# Nanobody design against holo-[acyl-carrier-protein] synthase

This site on holo-[acyl-carrier-protein] synthase from Betaproteobacteria poses a mixed chemical problem. Its largely helical surface places leucines and aromatic rings among arginines, so a binder has to cover hydrophobic patches while accommodating the positive charges beside them.

Target sequence: MIVGIGTDVVVIARMRALYDRWGDRLVNRILGEQERQVFQARLGRGQAGLARAVSYLAKRFAAKEAVGKALGCGLSSPMSLHSLQVLNNAAGAPQAVAQKGLASYLSERGLVVHISVSDEQDLAQAFAIVESQPPLSSH

Starting nanobody (VHH): EVQLVESGGGLVQAGGSLRLSCAASGSISSFLAMGWYRQAPGKQRVVVASILRLGIILYSNSVKGRFTISRDNAKNTVYLQMNSLKPEDTAVYYCWLWDPGNVEYWGQGTQVTVSS

Predicted structure:
């Protein structure tokens, strides 16, 4: 059963302007540890790397906003910018990875978070759904 | 389309406090970023503090620990509480806001003068 939905759109040029003003302080506030490693790896890939790193940052910002809306708590406990990371699975698809208090909150309530993240030329877009799962069968 | 009206500037002695207010003519709940810049005489306008969506708050190093940015969405107002003011804080302070359509709005500015 779907119990919440959320969406967000971020203009990538606006995220670039914020990054130019605030640098790593902005990045550290938005991204968790594993996400920061990806950001830095993209940033280090020459002159084109900055554009890719900023797009990554914008997509994660949009995804975390969308999840906060879908949970109905924004950045209030249990959600924070660092209690959720958006990491690619083996197939390359972005996955919402809850950590710490958010992970416990979701598990205790049988909730699963699904996300979709994309970018167009100028926009980073994210969509999130929270679903309630019935108790798992023994097999 | 969005108008920003600043208030609360003035003359204050060093060590004093001021609270700046920025009232928006429309809803601020959907903005991507809002905050304060300042421009000292003969210098470039520089960022002081920003609020982004998701509750991200950023301060320049020169004001961190002394200034506090906040917002009241019900009143469509952004605040800057300035404590422990120094003569170096003397500037015109501008409120700004970026809406989701990438349109940037600026207030007319309010003068803050800190006497030694």
């Amino acid at each position: 059963m779907i119990v919440g939905i959320g969406t967000d759109v971020v203009v990538i040029a606006r995220m670039r302007a914020l990054y130019d003003r605030w640098g790593d302080r902005l990045v550290n506030r938005i991204l968790g540890e594993q996400e920061r490693q990806v950001f830095q790896a993209r940033l280090g890939r020459g002159q084109a790397g900055l554009a890719r790193a900023v797009s990554y940052l914008a997509k994660r910002f949009a995804a975390k906003e969308a999840v906060g809306k879908a949970l109905g708590c924004g950045l209030s406990s249990p959600m924070s910018l660092h209690s959720l990371q958006v990491l690619n699975n083996a197939a390359g698809a972005p996955q919402a990875v809850a950590q710490k208090g958010l992970a416990s909150y979701l598990s205790e309530r049988g909730l699963v978070v699904h996300i979709s993240v994309s970018d167009e030329q100028d926009l980073a877009q994210a969509f999130a759904i929270v679903e309630s799962q019935p108790p798992l069968s023994s097999h | 389309e969005v108008q920003l009206v600043e208030s609360g500037g003035g003359l204050v002695q060093a060590g004093g406090s001021l609270r700046l207010s920025c009232a928006a003519s429309g809803s601020i709940s959907s903005f991507l970023a809002m905050g304060w810049y300042r421009q000292a005489p003969g210098k470039q306008r520089v960022v002081v503090a920003s609020i982004l969506r998701l509750g991200i708050i950023l301060y320049s190093n020169s004001v961190k620990g002394r200034f506090t940015i906040s917002r009241d969405n019900a009143k469509n107002t952004v605040y800057l509480q300035m404590n422990s003011l120094k003569p170096e804080d003397t500037a015109v302070y501008y409120c700004w806001l970026w809406d989701p359509g990438n349109v940037e709005y600026w207030g007319q500015g309010t003068q803050v003068t800190v006497s030694s």

All structures and outcomes here are computed, so every binding verdict is a prediction from a modeled interface, not a measurement. Residues are numbered sequentially along each chain, without an antibody numbering scheme.

In the starting model, the binder's CDR2 stretches from target Trp22 and Arg29 to Phe61 and Leu81, while CDR3 faces target Arg14, Ala17, Leu18 and Arg21. All mutations are in the binder, and each trial is made on, and compared with, the current lead.

## CDR2 and the neighboring loops

Trial 1. If the binder undergoes Ile57→Glu, its complex with the target is predicted to form more readily. This CDR2 position hydrogen-bonds to target Arg29 through its backbone, both before and after. Glutamate may suit the positive surroundings, although no salt bridge appears. Elsewhere, binder Leu32 gains contact with target Leu18, and binder Arg53 moves away from the like charge of target Lys69, while Arg53 and Leu54 give up contacts with target Phe61 and Lys64, respectively. Glu57 is carried forward.

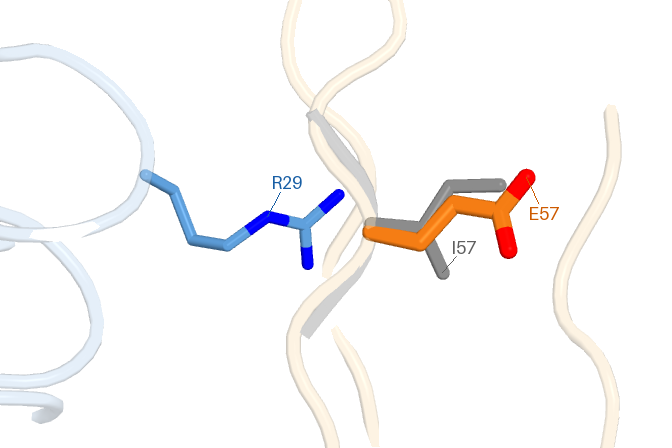
Ile57→Glu beside target Arg29, with the old side chain in gray, the new one in orange and the target in blue. Each close-up shows one of several predicted models, with close polar atoms joined by dashes; only those that persist from model to model count as bonds in the text.

Trial 2. Carrying Ala33→Arg/Asn102→Gln, the nanobody is predicted to be a much weaker binder than the current lead. In the lead, CDR1 Ala33 sits against target Leu18 and CDR3 Asn102 hydrogen-bonds to target Arg14. The variant has no reliable docked position. Arginine may be too bulky and too positive for the spot, or the longer glutamine may misplace its amide. Neither mutation is kept.

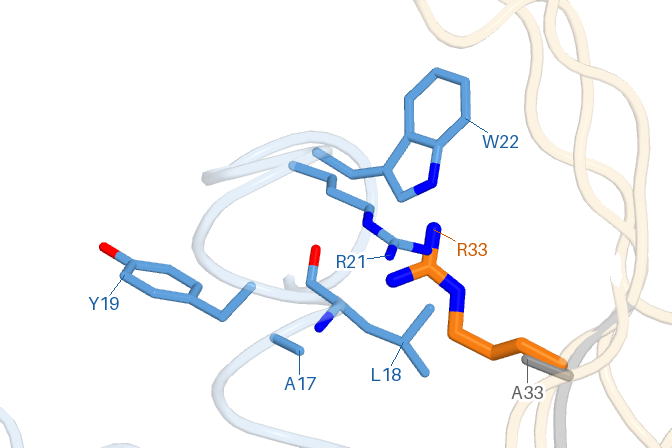
Ala33→Arg, overlaid on the earlier pose, near target Ala17, Leu18, Tyr19, Arg21 and Trp22.

Trial 3. For Leu54→Thr, the predicted binding outlook is strongly negative. Leu54, in CDR2, nestles among target Phe61, Glu65, Leu75 and Leu81, and with threonine the model cannot place the binder with any certainty. This single mutation both shortens the side chain and brings a hydroxyl to a mostly hydrophobic patch, where it may find little to compensate for lost water. Leu54 stays.

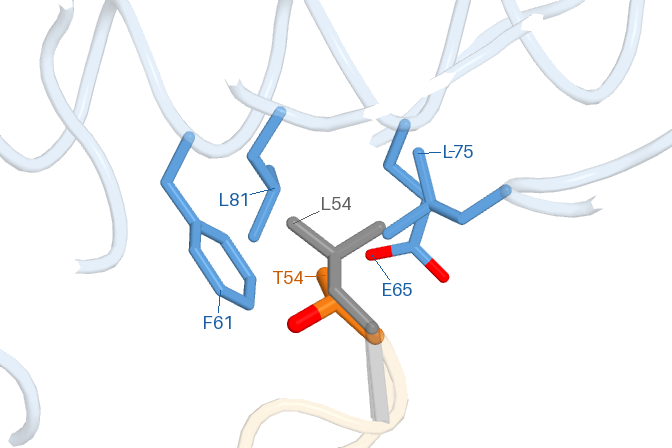
Leu54→Thr, overlaid on the earlier pose, among target Phe61, Glu65, Leu75 and Leu81.

## CDR3 and the Arg21 side of the site

Trial 4. Trp98→Leu/Glu104→Asp is predicted to be favorable for binding. In CDR3, Trp98 lies across target Arg14, Ala17, Leu18 and Arg21, and the smaller leucine retains Arg14 and Leu18. Glu104 only grazes target Arg14 in the current lead, whereas Asp104 forms a salt bridge with target Arg21. The shorter acid may be better positioned, or removing the indole may free Arg21 to pair with it. Both mutations enter the lead, with their contributions unseparated.

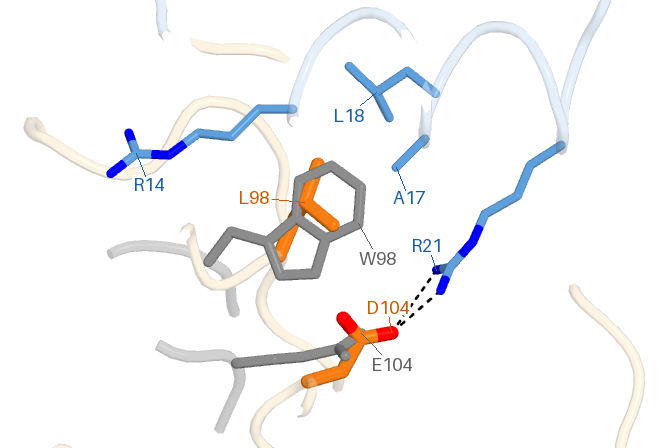
Trp98→Leu/Glu104→Asp with target Arg14, Ala17, Leu18 and Arg21.

Trial 5. In the Leu58→Phe/Asp104→Val variant, the modeled interaction with the target is greatly weakened. CDR2 Leu58 normally rests against target Trp22, Arg25 and Leu26, and Asp104 pairs with target Arg21. No dependable complex emerges for the variant. Valine cannot form the salt bridge, and a rigid phenyl ring may not fit where leucine does. The lead is unchanged.

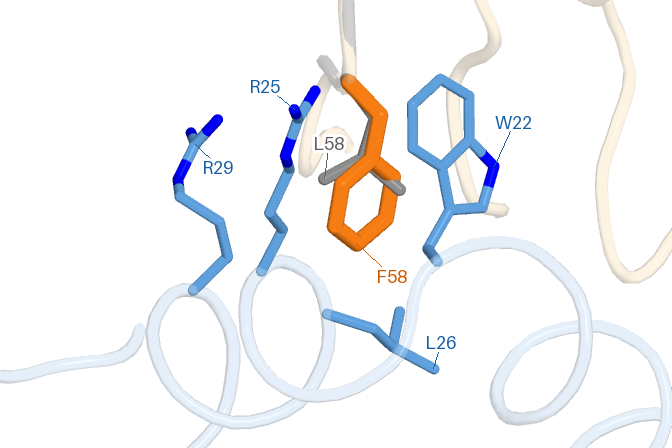
Leu58→Phe, overlaid on the earlier pose, beside target Trp22, Arg25, Leu26 and Arg29.

## The CDR2 turn and the Phe61 patch

Trial 6. According to the calculations, Leu54→Pro/Tyr59→Phe appears to compromise binding. Pro54 has no persistent contact with the target, in place of leucine's contacts with Phe61, Glu65, Leu75 and Leu81. Binder Ile56 also loses touch with target Ile30. Phe59 preserves the backbone hydrogen bond that Tyr59 makes to target Arg25, which points toward proline, with its constrained backbone, as the likelier cause. Both mutations are dropped.

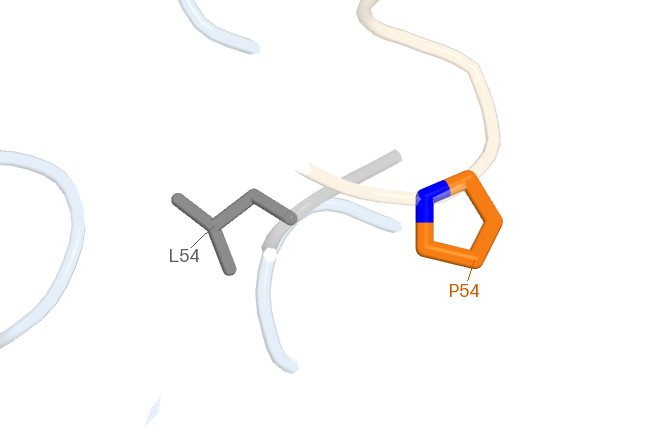
Leu54→Pro, with the old binder overlaid on the new pose and no target residue near enough to be drawn.

Trial 7. If the binder undergoes Leu32→Thr/Leu54→Val, the complex is expected to form more readily. CDR1 Leu32 touches target Arg14, Leu18 and Phe61, and threonine keeps only Leu18. Val54 merely brushes target Phe61 and Glu65, so the mutated residues themselves do not explain the gain.

The binder may instead be settling differently. Its Leu58 now reaches target Arg29, Leu98 meets target Arg21, and Asn102 hydrogen-bonds to the backbone of target Ala13. In exchange, binder Ala33, Tyr37 and Leu52 lose their respective links to target Leu18, Arg21 and Phe61. Valine is about the size of threonine, so the trouble in trial 3 may be polarity more than size, although the surrounding sequence differs. Both mutations are carried forward.

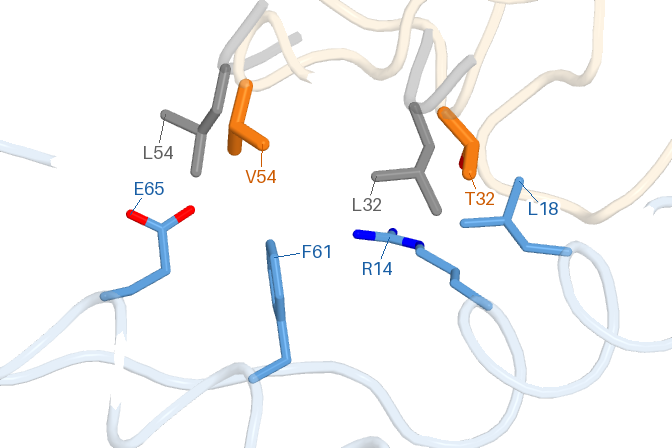
Leu32→Thr/Leu54→Val near target Arg14, Leu18, Phe61 and Glu65, with the old binder overlaid on the new pose.

## Around target Leu18 and Trp22

Trial 8. Carrying Thr32→Val/Leu58→Gln, the design is expected to bind far more weakly than the current lead. Thr32 contacts target Leu18, while Leu58 lies between target Trp22, Leu26 and Arg29. The variant's placement is too uncertain to assign contacts. Valine is close to threonine in shape, so the polar amide of glutamine against a hydrophobic surface is the more plausible culprit. Neither is adopted.

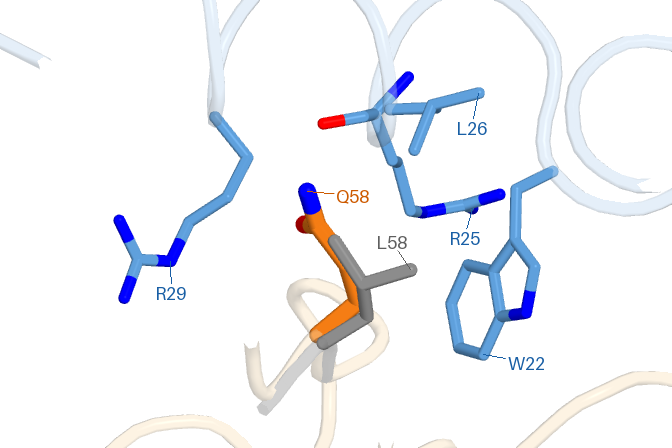
Leu58→Gln, overlaid on the earlier pose, facing target Trp22, Arg25, Leu26 and Arg29.

Trial 9. The computed binding outlook for Leu52→Trp/Val54→Asp/Leu98→Tyr is strongly negative. In the lead, CDR2 Leu52 meets target Leu18, Val54 lies lightly against target Phe61 and Glu65, and Leu98 covers target Ala17 and Arg21. The model finds no convincing arrangement for the variant. Aspartate could be repelled by Glu65, and the larger rings could crowd the helix, although position 98 accommodates tryptophan in earlier designs. All three are discarded.

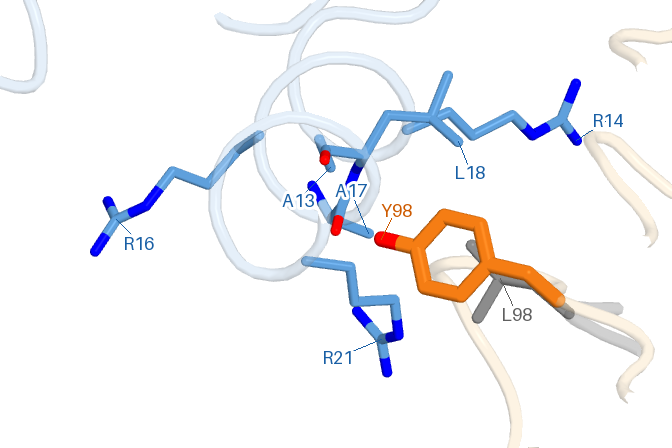
Leu98→Tyr, overlaid on the earlier pose, with target Ala13, Arg14, Arg16, Ala17, Leu18 and Arg21.

Trial 10. Ser50→Asn/Asp104→Asn is predicted to be highly unfavorable for binding. CDR2 Ser50 sits close against target Trp22 and hydrogen-bonds to it, and Asp104 holds the salt bridge to target Arg21. The variant yields no trustworthy docking. Asparagine may be too large at position 50, and at position 104 it keeps aspartate's shape but removes the charge. The lead stands.

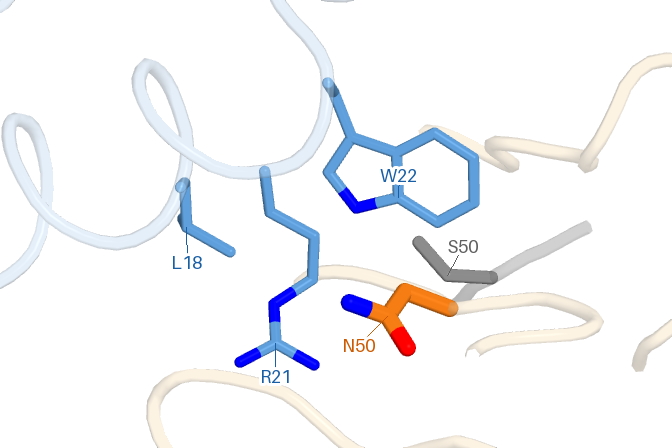
Ser50→Asn near target Leu18, Arg21 and Trp22.

Trial 11. In the Leu52→Val/Leu58→Ser variant, the computed interaction is sharply weakened. Leu52 covers target Leu18, and Leu58 covers target Trp22, Leu26 and Arg29. With both shortened, the model no longer settles on a bound position, perhaps because too much hydrophobic contact is lost. Both leucines are retained.

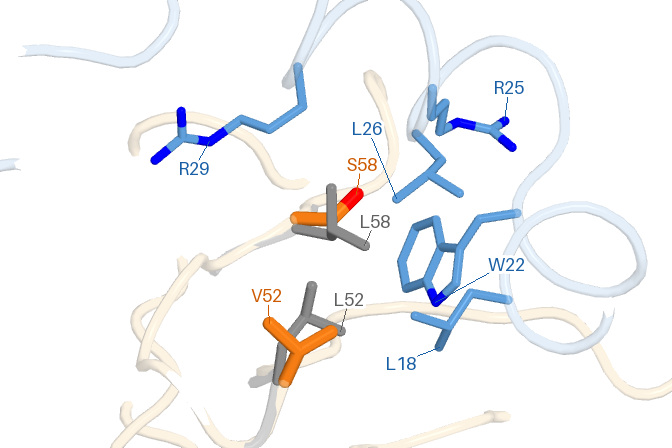
Leu52→Val/Leu58→Ser, overlaid on the earlier pose, with target Leu18, Trp22, Arg25, Leu26 and Arg29.

Trial 12. By the model's estimate, Leu58→Glu/Tyr59→Arg severely compromises binding. Leu58 fills the space by target Trp22, Leu26 and Arg29, while Tyr59 now only skims target Trp22 and Arg25. The variant's binding geometry is unresolved. Despite the nearby arginines, glutamate probably suits the hydrophobic spot poorly, and Arg59 may be repelled by target Arg25. The pair is set aside.

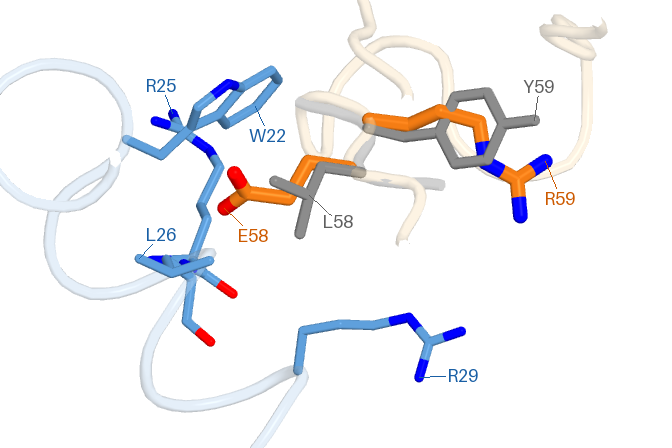
Leu58→Glu/Tyr59→Arg, overlaid on the earlier pose, beside target Trp22, Arg25, Leu26 and Arg29.

## The loops beside target Arg14 and Arg29

Trial 13. If the binder undergoes Ser30→Gly/Ile56→Val/Pro100→Leu, its complex is predicted to form more readily. CDR1 position 30 makes no lasting target contact with either residue. In CDR2, Val56 keeps isoleucine's contacts with target Arg29, Phe61 and Leu81 but loses Leu75, while binder Val54 sits more firmly against target Glu65. In CDR3, Leu100 preserves proline's backbone hydrogen bond to target Arg14 and adds side-chain contact with it. That extra contact is a plausible source of the gain, but no variant isolates it. All three mutations join the lead.

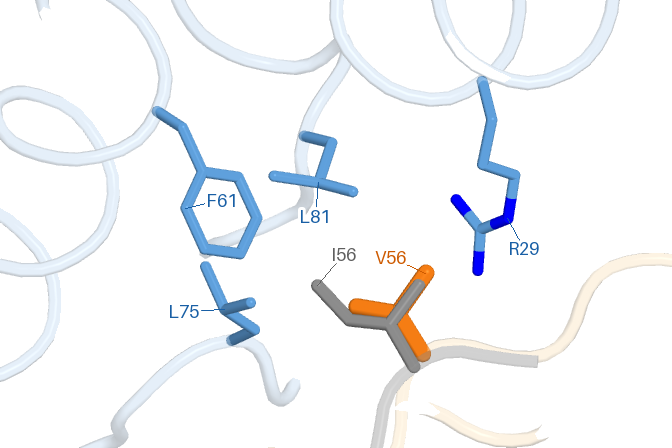
Ile56→Val among target Arg29, Phe61, Leu75 and Leu81.

Trial 14. Carrying Ala33→Ser/Leu100→Asp, the nanobody is probably a weaker binder than the current lead, as modeled. Position 33 makes only glancing contact with target Leu18 either way. Asp100 keeps the backbone hydrogen bond and close contact with target Arg14 and even adds a salt bridge. However, binder Arg53 now lies near that same arginine. This repulsion, or the cost of stripping water from the new polar groups, may outweigh the ion pair. Neither mutation is kept.

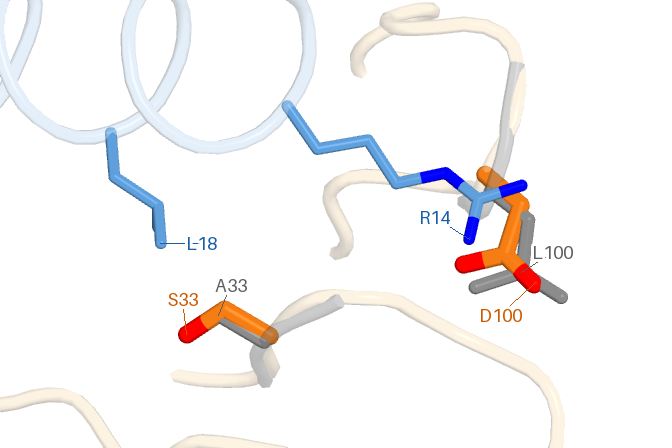
Ala33→Ser/Leu100→Asp with target Arg14 and Leu18.

Trial 15. For Leu58→Ile/Asp104→Asn, the predicted outlook for binding is strongly negative. The lead's contacts are again Leu58 against target Trp22, Leu26 and Arg29, and Asp104 paired with target Arg21. No credible bound structure emerges. Isoleucine is just as hydrophobic as leucine but branches nearer the backbone, so either its shape or the missing charge at position 104 could be responsible. The lead is unchanged.

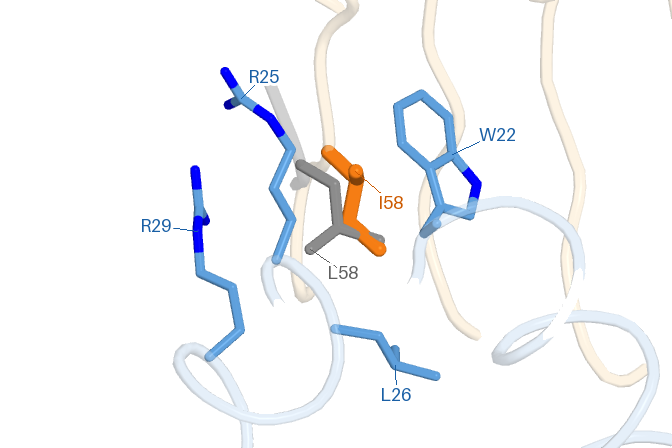
Leu58→Ile, overlaid on the earlier pose, beside target Trp22, Arg25, Leu26 and Arg29.

## The interface as a whole

The best design is the lead from trial 13, carrying Ser30→Gly/Leu32→Thr/Leu54→Val/Ile56→Val/Ile57→Glu/Trp98→Leu/Pro100→Leu/Glu104→Asp. It is predicted to bind far better than the starting nanobody, and its interface is modeled with confidence.

Final sequence: EVQLVESGGGLVQAGGSLRLSCAASGSISGFTAMGWYRQAPGKQRVVVASILRVGVELYSNSVKGRFTISRDNAKNTVYLQMNSLKPEDTAVYYCWLLDLGNVDYWGQGTQVTVSS

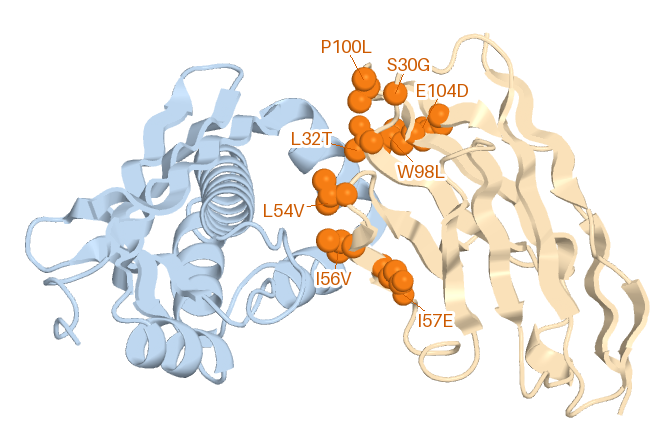
The final complex, with the target in pale blue, the binder in pale orange and the side chains that differ from the start as orange spheres.

The predictions favor a binder with modest aliphatic side chains over the hydrophobic surface. Leu52 covers target Leu18, Val54 and Val56 meet target Phe61, and Leu58 lies against target Trp22, Leu26 and Arg29. In CDR3, Leu98 and Leu100 rest along target Arg21 and Arg14, whose long side chains offer nonpolar surface as well as charge.

The favored polar contacts are specific. Binder Asp104 pairs with target Arg21, Ser50 hydrogen-bonds to target Trp22, Asn61 to target Arg25, and Asn102 to the backbone of target Ala13. The backbones of binder Glu57 and Leu100 engage target Arg29 and Arg14.

The predictions argue against replacing Leu58 or neutralizing Asp104. Every such variant fares far worse, although each also carries another mutation. They likewise discourage polar residues or proline at binder position 54, and suggest caution with added bulk at positions 33, 50 and 52, or new arginines facing the target's own. Acidic residues are favored at positions 57 and 104, but an extra salt bridge alone is no guarantee of better predicted binding.